Tuning a minibinder against a RiboL-PSP-HEPN domain-containing protein

The starting design is a helical minibinder of 63 residues. It rests its second and third helices against a mostly helical patch on its target, a RiboL-PSP-HEPN domain-containing protein from Gammaproteobacteria. All structures and effects on binding here are computed, not measured, and reflect a prediction model's judgment of the interface.

Target sequence: MGNSEITKIPYDERTDDQKLESNWKKAKRQFEREDWSACVIRAATSAEIAANIYIRHFLQVEHDLPPNFVDALLMSANGLDGKFKRLIKPAAEHLGTWPTLKTLQKKIESLNNHRNGVAHAGKFKSKKDTKVVLEQSLAIIAALAPNEAPKLSLPFES

Starting design: MTIEEGKEKVEKAIREEDYIETFIELVNHYQNSDLSDEERVFFKELIDLVGELKLKQILSSNR

Co-folded model of the target and the binder:
């Protein structure tokens, strides 16, 4: 009912699904503005938020761990790669789903390489590279946060 | 928190198999304190150890 601009929740108070949607929307706008490197950063952030959603569901929802412990755990794990190897892999092994999730390893490595090239080496990205990053990010999100992925779309026709 | 205090807290957590409070405290210390290079390495190792112990505890309790 109200104007969406007036009722925005401060980012730090948003839930993970709200943060994911916000970051993906920004990635799409950056793609439309041809801001390729910024888009790559936002897509990588979105995939990391999907990892957070997976980890919180496993630890907080299924295992009843305190939110502040899980917050600390997520802060201690470095980025998408760290979260995948140190938290998601053991959880998936416990659930019997690791053979399926293990297929994400190459996509995560590729995404991480693109993101690091932008963030640490100052590399510029092409539209083509950016399309690959968006596709990889969405595939990772679909695997790690399957309830959220249907709400997201690519800003280009595949 | 000193290196010796950190060791004592982790030893207690291991003895009691009660990791949550110690883990949160270590992470807060690591994030919010002005640590030397030696201290940074030391506390990161403790954080990783306690986090791993808690995760193993959770996973071993669910056959």
């Amino acid at each position: 009912m109200g104007n969406s601009e007036i009722t925005k929740i401060p980012y730090d108070e948003r839930t993970d699904d709200q943060k994911l949607e916000s970051n993906w929307k920004k990635a799409k706008r950056q793609f439309e503005r041809e801001d390729w490197s910024a888009c790559v950063i936002r897509a990588a952030t979105s995939a990391e938020i999907a990892a957070n959603i997976y980890i919180r569901h496993f630890l907080q929802v299924e295992h009843d761990l305190p939110p502040n412990f899980v917050d600390a755990l997520l802060m201690s794990a470095n980025g998408l790669d760290g979260k995948f190897k140190r938290l998601i892999k053991p959880a998936a092994e416990h659930l019997g789903t690791w053979p399926t999730l293990k297929t994400l390893q190459k996509k995560i490595e590729s995404l991480n390489n693109h993101r690091n090239g932008v963030a640490h080496a100052g590399k510029f990205k092409s539209k083509k590279d950016t399309k690959v990053v968006l596709e990889q990010s969405l595939a990772i999100i679909a695997a790690l946060a399957p309830n959220e992925a249907p709400k997201l779309s690519l800003p280009f026709e595949s | 928190m000193t290196i010796e205090e950190g060791k004592e807290k982790v030893e207690k957590a291991i003895r009691e198999e009660d990791y949550i409070e110690t883990f949160i405290e270590l992470v807060n210390h690591y994030q919010n304190s002005d640590l030397s290079d030696e201290e940074r390495v030391f506390f990161k190792e403790l954080i990783d150890l306690v986090g791993e112990l808690k995760l193993k505890q959770i996973l071993s309790s669910n056959r």

On binder helix 2, I20, F23, I24 and V27 cover the target's surface from P66 to L73. On helix 3, K44 hydrogen-bonds to the backbone of target S76, and D48 forms a salt bridge with target R86. Further along, binder K54, L55, I58 and L59 lie against a largely nonpolar surface. Each step mutates the template, meaning the best design so far, and mutations always refer to the binder.

The first step combines I20E with N62K and is predicted to destabilize the complex. Glutamate still lies against target P66 and F69, but a charge probably suits those rings less well than isoleucine does. In the binder's tail, N62 grazes target H63 and H94, while lysine finds no lasting partner. Either mutation could be responsible, and neither is kept.

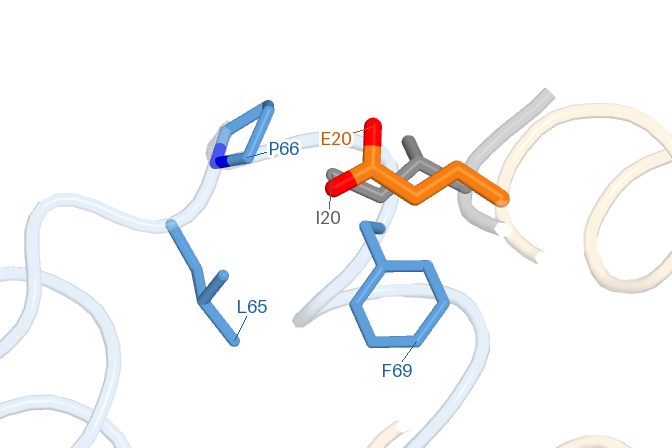
I20E beside target L65, P66 and F69, with the old side chain in gray, the new one in orange and target residues in blue. Here and below, any dashes link polar atoms that lie close in one sampled model; the text follows the consensus of the predictions, so the two can differ.

D48W with K54M is predicted to destabilize the complex severely. The pair removes the salt bridge to target R86 and replaces the lysine resting on target F69. No reliable binding arrangement emerges, so the new contacts are unknown, and the starting design remains the template.

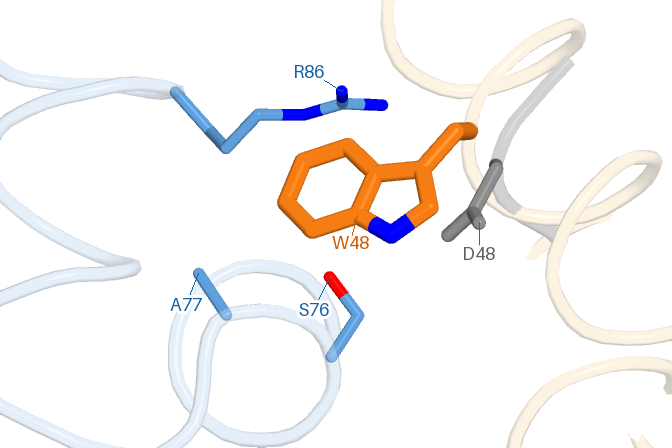
D48W with target S76, A77 and R86.

Next comes L55I, which is predicted to stabilize the complex greatly. Leucine at this helix 3 position touches target P90, whereas isoleucine settles against the target's L59 and L87. The two side chains are equal in size, so the gain probably comes from shape: branching nearer the backbone may fit these leucines better. I55 enters the template.

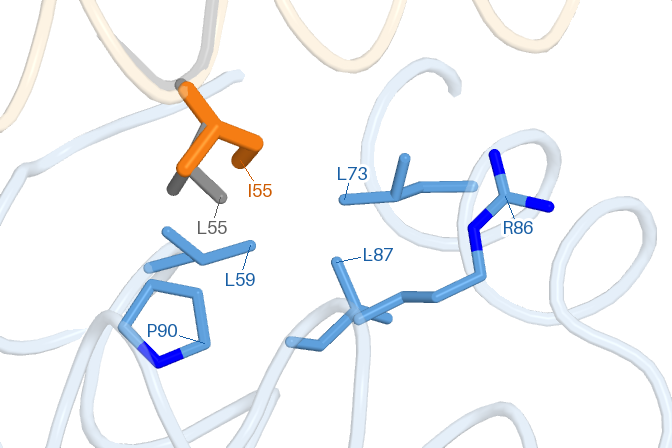
L55I among target L59, L73, R86, L87 and P90.

One helical turn along, L59R is predicted to destabilize the complex strongly. The binder's leucine nestles against target F58, P90 and H94, while the arginine variant cannot be placed with confidence. A long, charged side chain is plausibly costly to bury among these rings. Leucine stays.

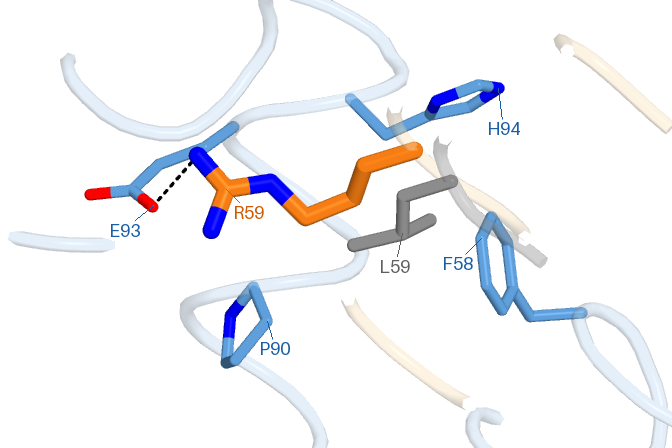
L59R with target F58, P90, E93 and H94.

For F23G, on helix 2, the prediction is a large destabilization. Phenylalanine spans target F69, A72 and L73, and without it the binder has no dependable placement. Glycine likely leaves a hole in the interface, and its flexibility may also loosen the helix. F23 is retained.

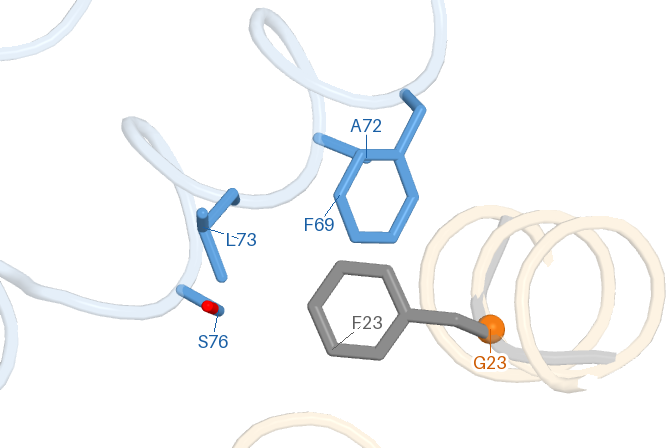
F23G laid onto the template's pose, with target F69, A72, L73 and S76.

Together, I24W and R63D are predicted to destabilize the complex sharply, and both are dropped. Binder I24 contacts target N68 and F69, while the binder's terminal R63 has no regular partner. Tryptophan may be too bulky here, but the variant's position is uncertain, and the charge reversal in the tail could also matter.

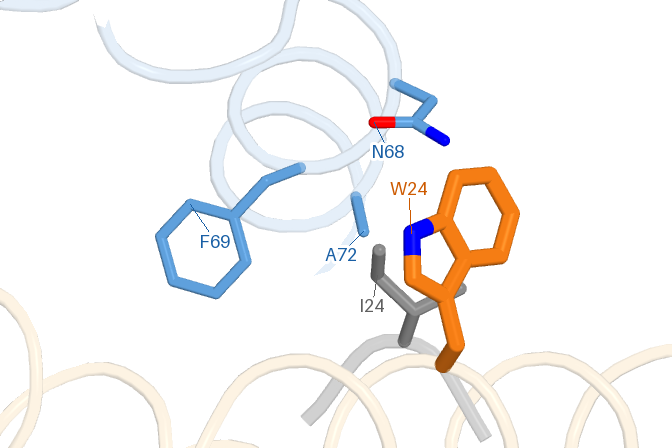
I24W near target N68, F69 and A72.

The next step pairs F23I with K44Q and is predicted to leave the complex far less stable. It removes the aromatic ring lying on target F69, A72 and L73, along with the lysine bonded to target S76. Glutamine might ease repulsion from the nearby target R86, yet no convincing arrangement results. The effects cannot be separated, and the template stands.

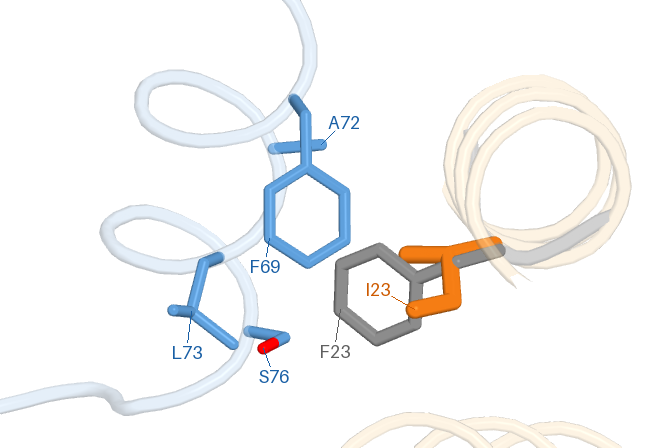
F23I superimposed on the template's pose, beside target F69, A72, L73 and S76.

D48Y, made alone, is predicted to destabilize the complex greatly. In the template, aspartate both leans on target R86 and pairs with its charge. Tyrosine is neutral and much larger, and the variant has no trustworthy pose, so lost charge and crowding are both possible causes. It is set aside.

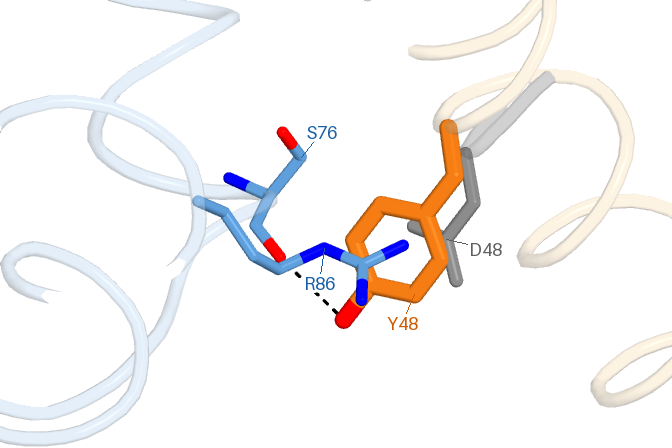
D48Y with target S76 and R86.

At the same position, D48G is also predicted to be strongly destabilizing, again leaving the binder's placement unresolved. Glycine cannot crowd anything, although it can weaken a helix. Since large and small replacements fare alike, the simplest inference is that the salt bridge to target R86 matters. Aspartate stays.

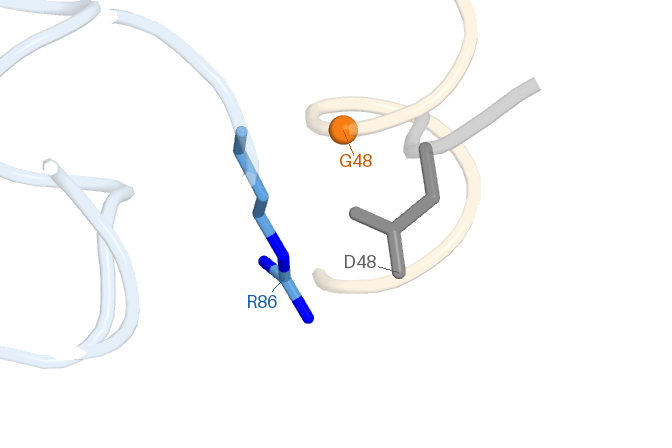
D48G opposite target R86.

At the binder's C-terminus, R63F is predicted to destabilize the complex severely and is not kept. Neither arginine nor phenylalanine holds a persistent contact with the target, so the contacts do not explain this result.

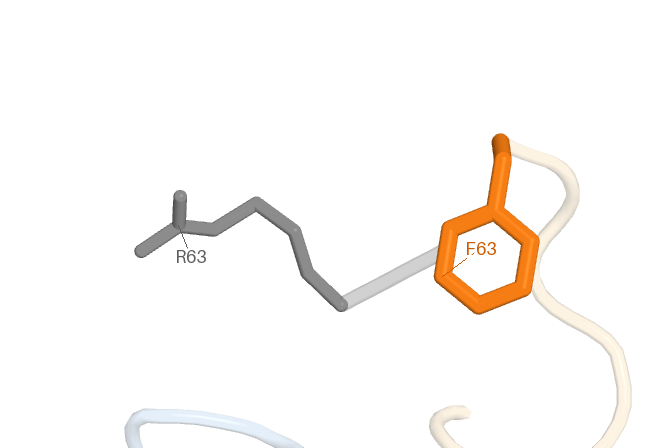
R63F with the old binder laid onto the new pose, and no target residue near enough to draw.

With F23V, a much less stable complex is predicted. Valine still reaches target F69 but loses A72 and L73. Contacts appear elsewhere: binder Y30 meets target M75, and binder K44 and D48 respectively pack against and hydrogen-bond to target S76. These apparently fail to make up for the broad phenylalanine ring, which the template keeps.

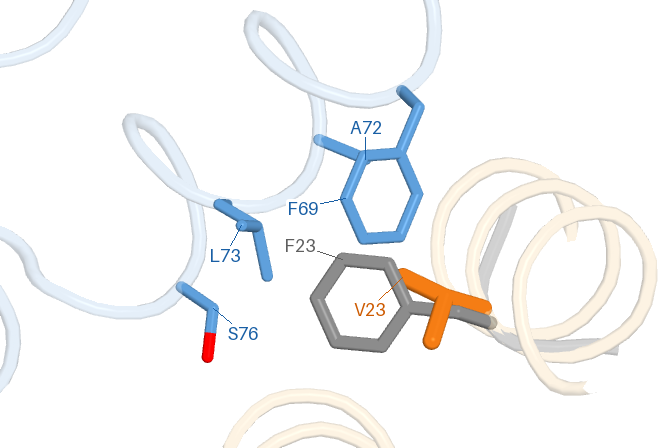
F23V with target F69, A72, L73 and S76.

I58V, near the end of helix 3, is predicted to stabilize the complex. Valine touches target H63 and L65 just as isoleucine does, so the contacts offer no clear reason. Being one carbon smaller may let it sit more comfortably. V58 is carried forward.

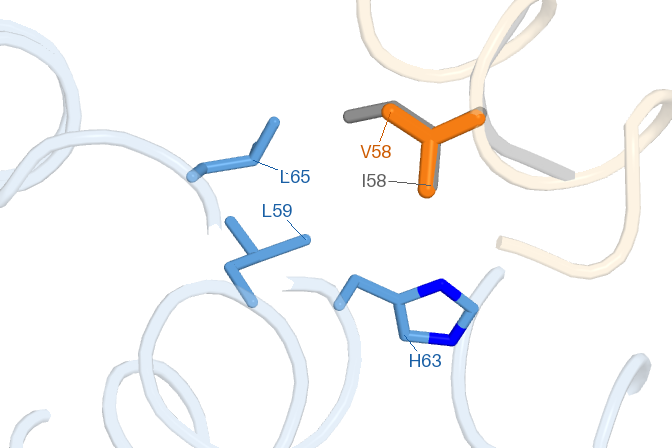
I58V beside target L59, H63 and L65.

Combining V27M with N62G is predicted to stabilize the complex further. On helix 2, valine reaches only target A72, while the longer, flexible methionine extends to target M75 and S76 as well. In the tail, glycine replaces the asparagine's glancing contacts with a backbone hydrogen bond to target H63. Either change could supply the gain, and both join the template.

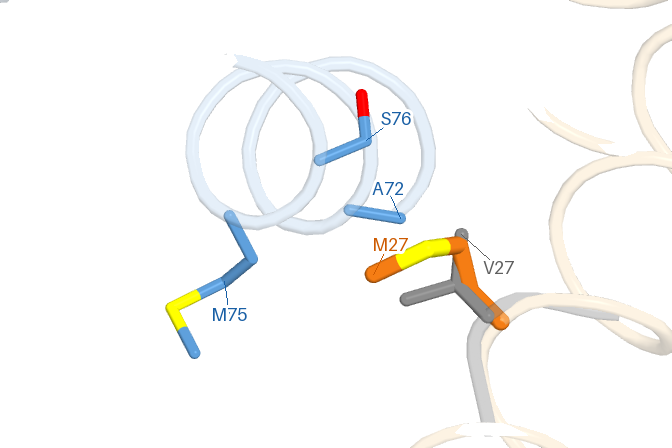
V27M with target A72, M75 and S76.

I24L with G62N leaves predicted stability about the same. Leucine keeps contact with target N68 but loses F69, and asparagine both hydrogen-bonds to target H63 and rests against it. Elsewhere, binder I55 picks up target L73, and binder K44 is no longer close to the like charge of target R86. These shifts may cancel or simply matter little, and the template is unchanged.

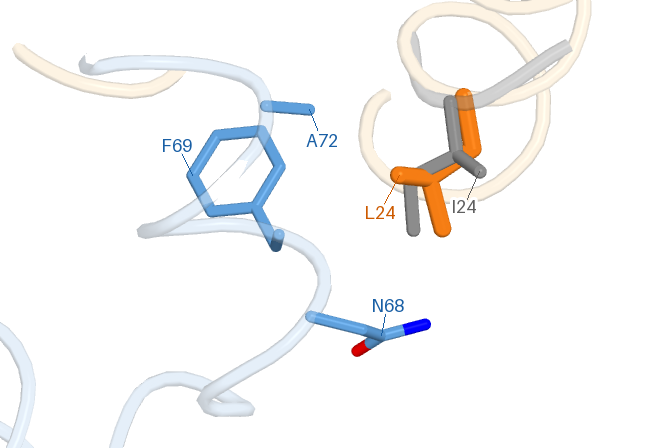
I24L near target N68, F69 and A72.

On its own, I24V is predicted to have little effect on the complex. Valine holds on to target F69 and gives up N68, the reverse of leucine. This suggests that the position tolerates modest aliphatic variation. With nothing gained, I24 remains.

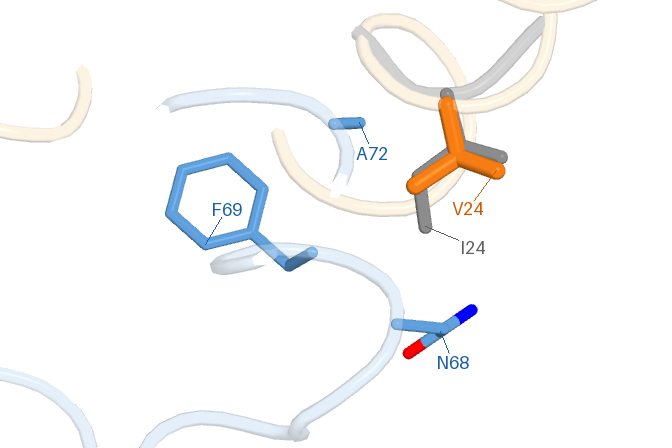
I24V near target N68, F69 and A72.

I47K, on helix 3, is predicted to destabilize the complex. Isoleucine only brushes target S76, whereas lysine hydrogen-bonds to it but brings positive charge near target R86. Meanwhile binder K44 loses its own bond to S76 and its proximity to R86, and binder D48 stops packing against that arginine. The new bond seems to come at the expense of an existing polar network, and the mutation is discarded.

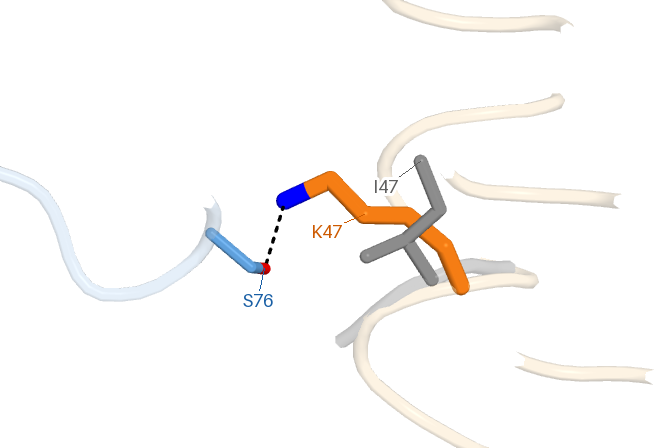
I47K beside target S76.

Applied together, F23V and L59R are predicted to destabilize the complex greatly. They replace the side chains covering target F69, A72 and L73 in one patch and target F58, P90 and H94 in another, and no reliable pose is found. Each was already unfavorable alone, and the mutations adopted since do not rescue the pair.

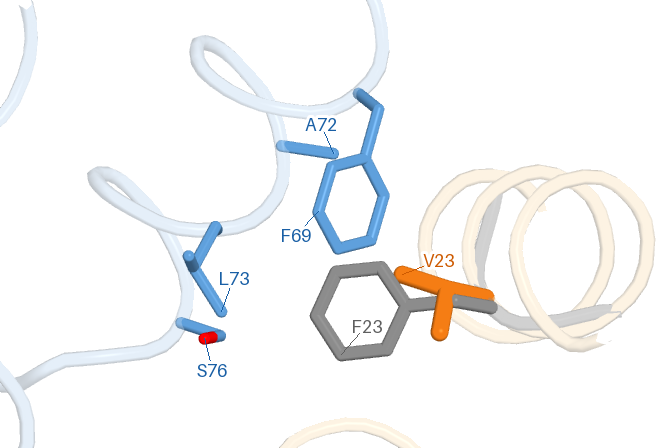
F23V laid onto the template's pose, with target F69, A72, L73 and S76.

The best design of the series carries V27M, L55I, I58V and N62G. It is predicted to form a far more stable complex than the starting design, and its interface is modelled with confidence.

Final design: MTIEEGKEKVEKAIREEDYIETFIELMNHYQNSDLSDEERVFFKELIDLVGELKIKQVLSSGR

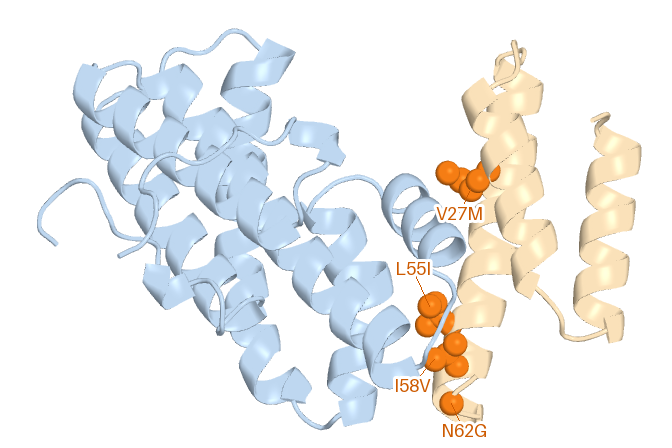
The whole final complex, with the target in pale blue, the binder in pale orange and the side chains that differ from the start as orange spheres.

Against this target, the predictions favor a closely fitted nonpolar face with a salt bridge beside it. The binder's main supports appear to be phenylalanine at 23 across target F69, A72 and L73, aspartate at 48 opposite target R86, isoleucine at 55 against target L59 and L87, and leucine at 59 among target F58, P90 and H94. Valine is preferred to isoleucine at binder position 58, and methionine at 27 with glycine at 62 is favored as a pair. Position 24 accepts a moderate aliphatic side chain, and position 20 is probably best left nonpolar.

The predictions argue against shrinking binder F23, removing the charge of D48, putting arginine at 59 or adding lysine at 47 near target R86. They also advise caution at the binder's terminal R63, despite its lack of a steady partner. Extra contacts alone do not ensure a better predicted complex, and the shape and charge of each side chain seem to count for more.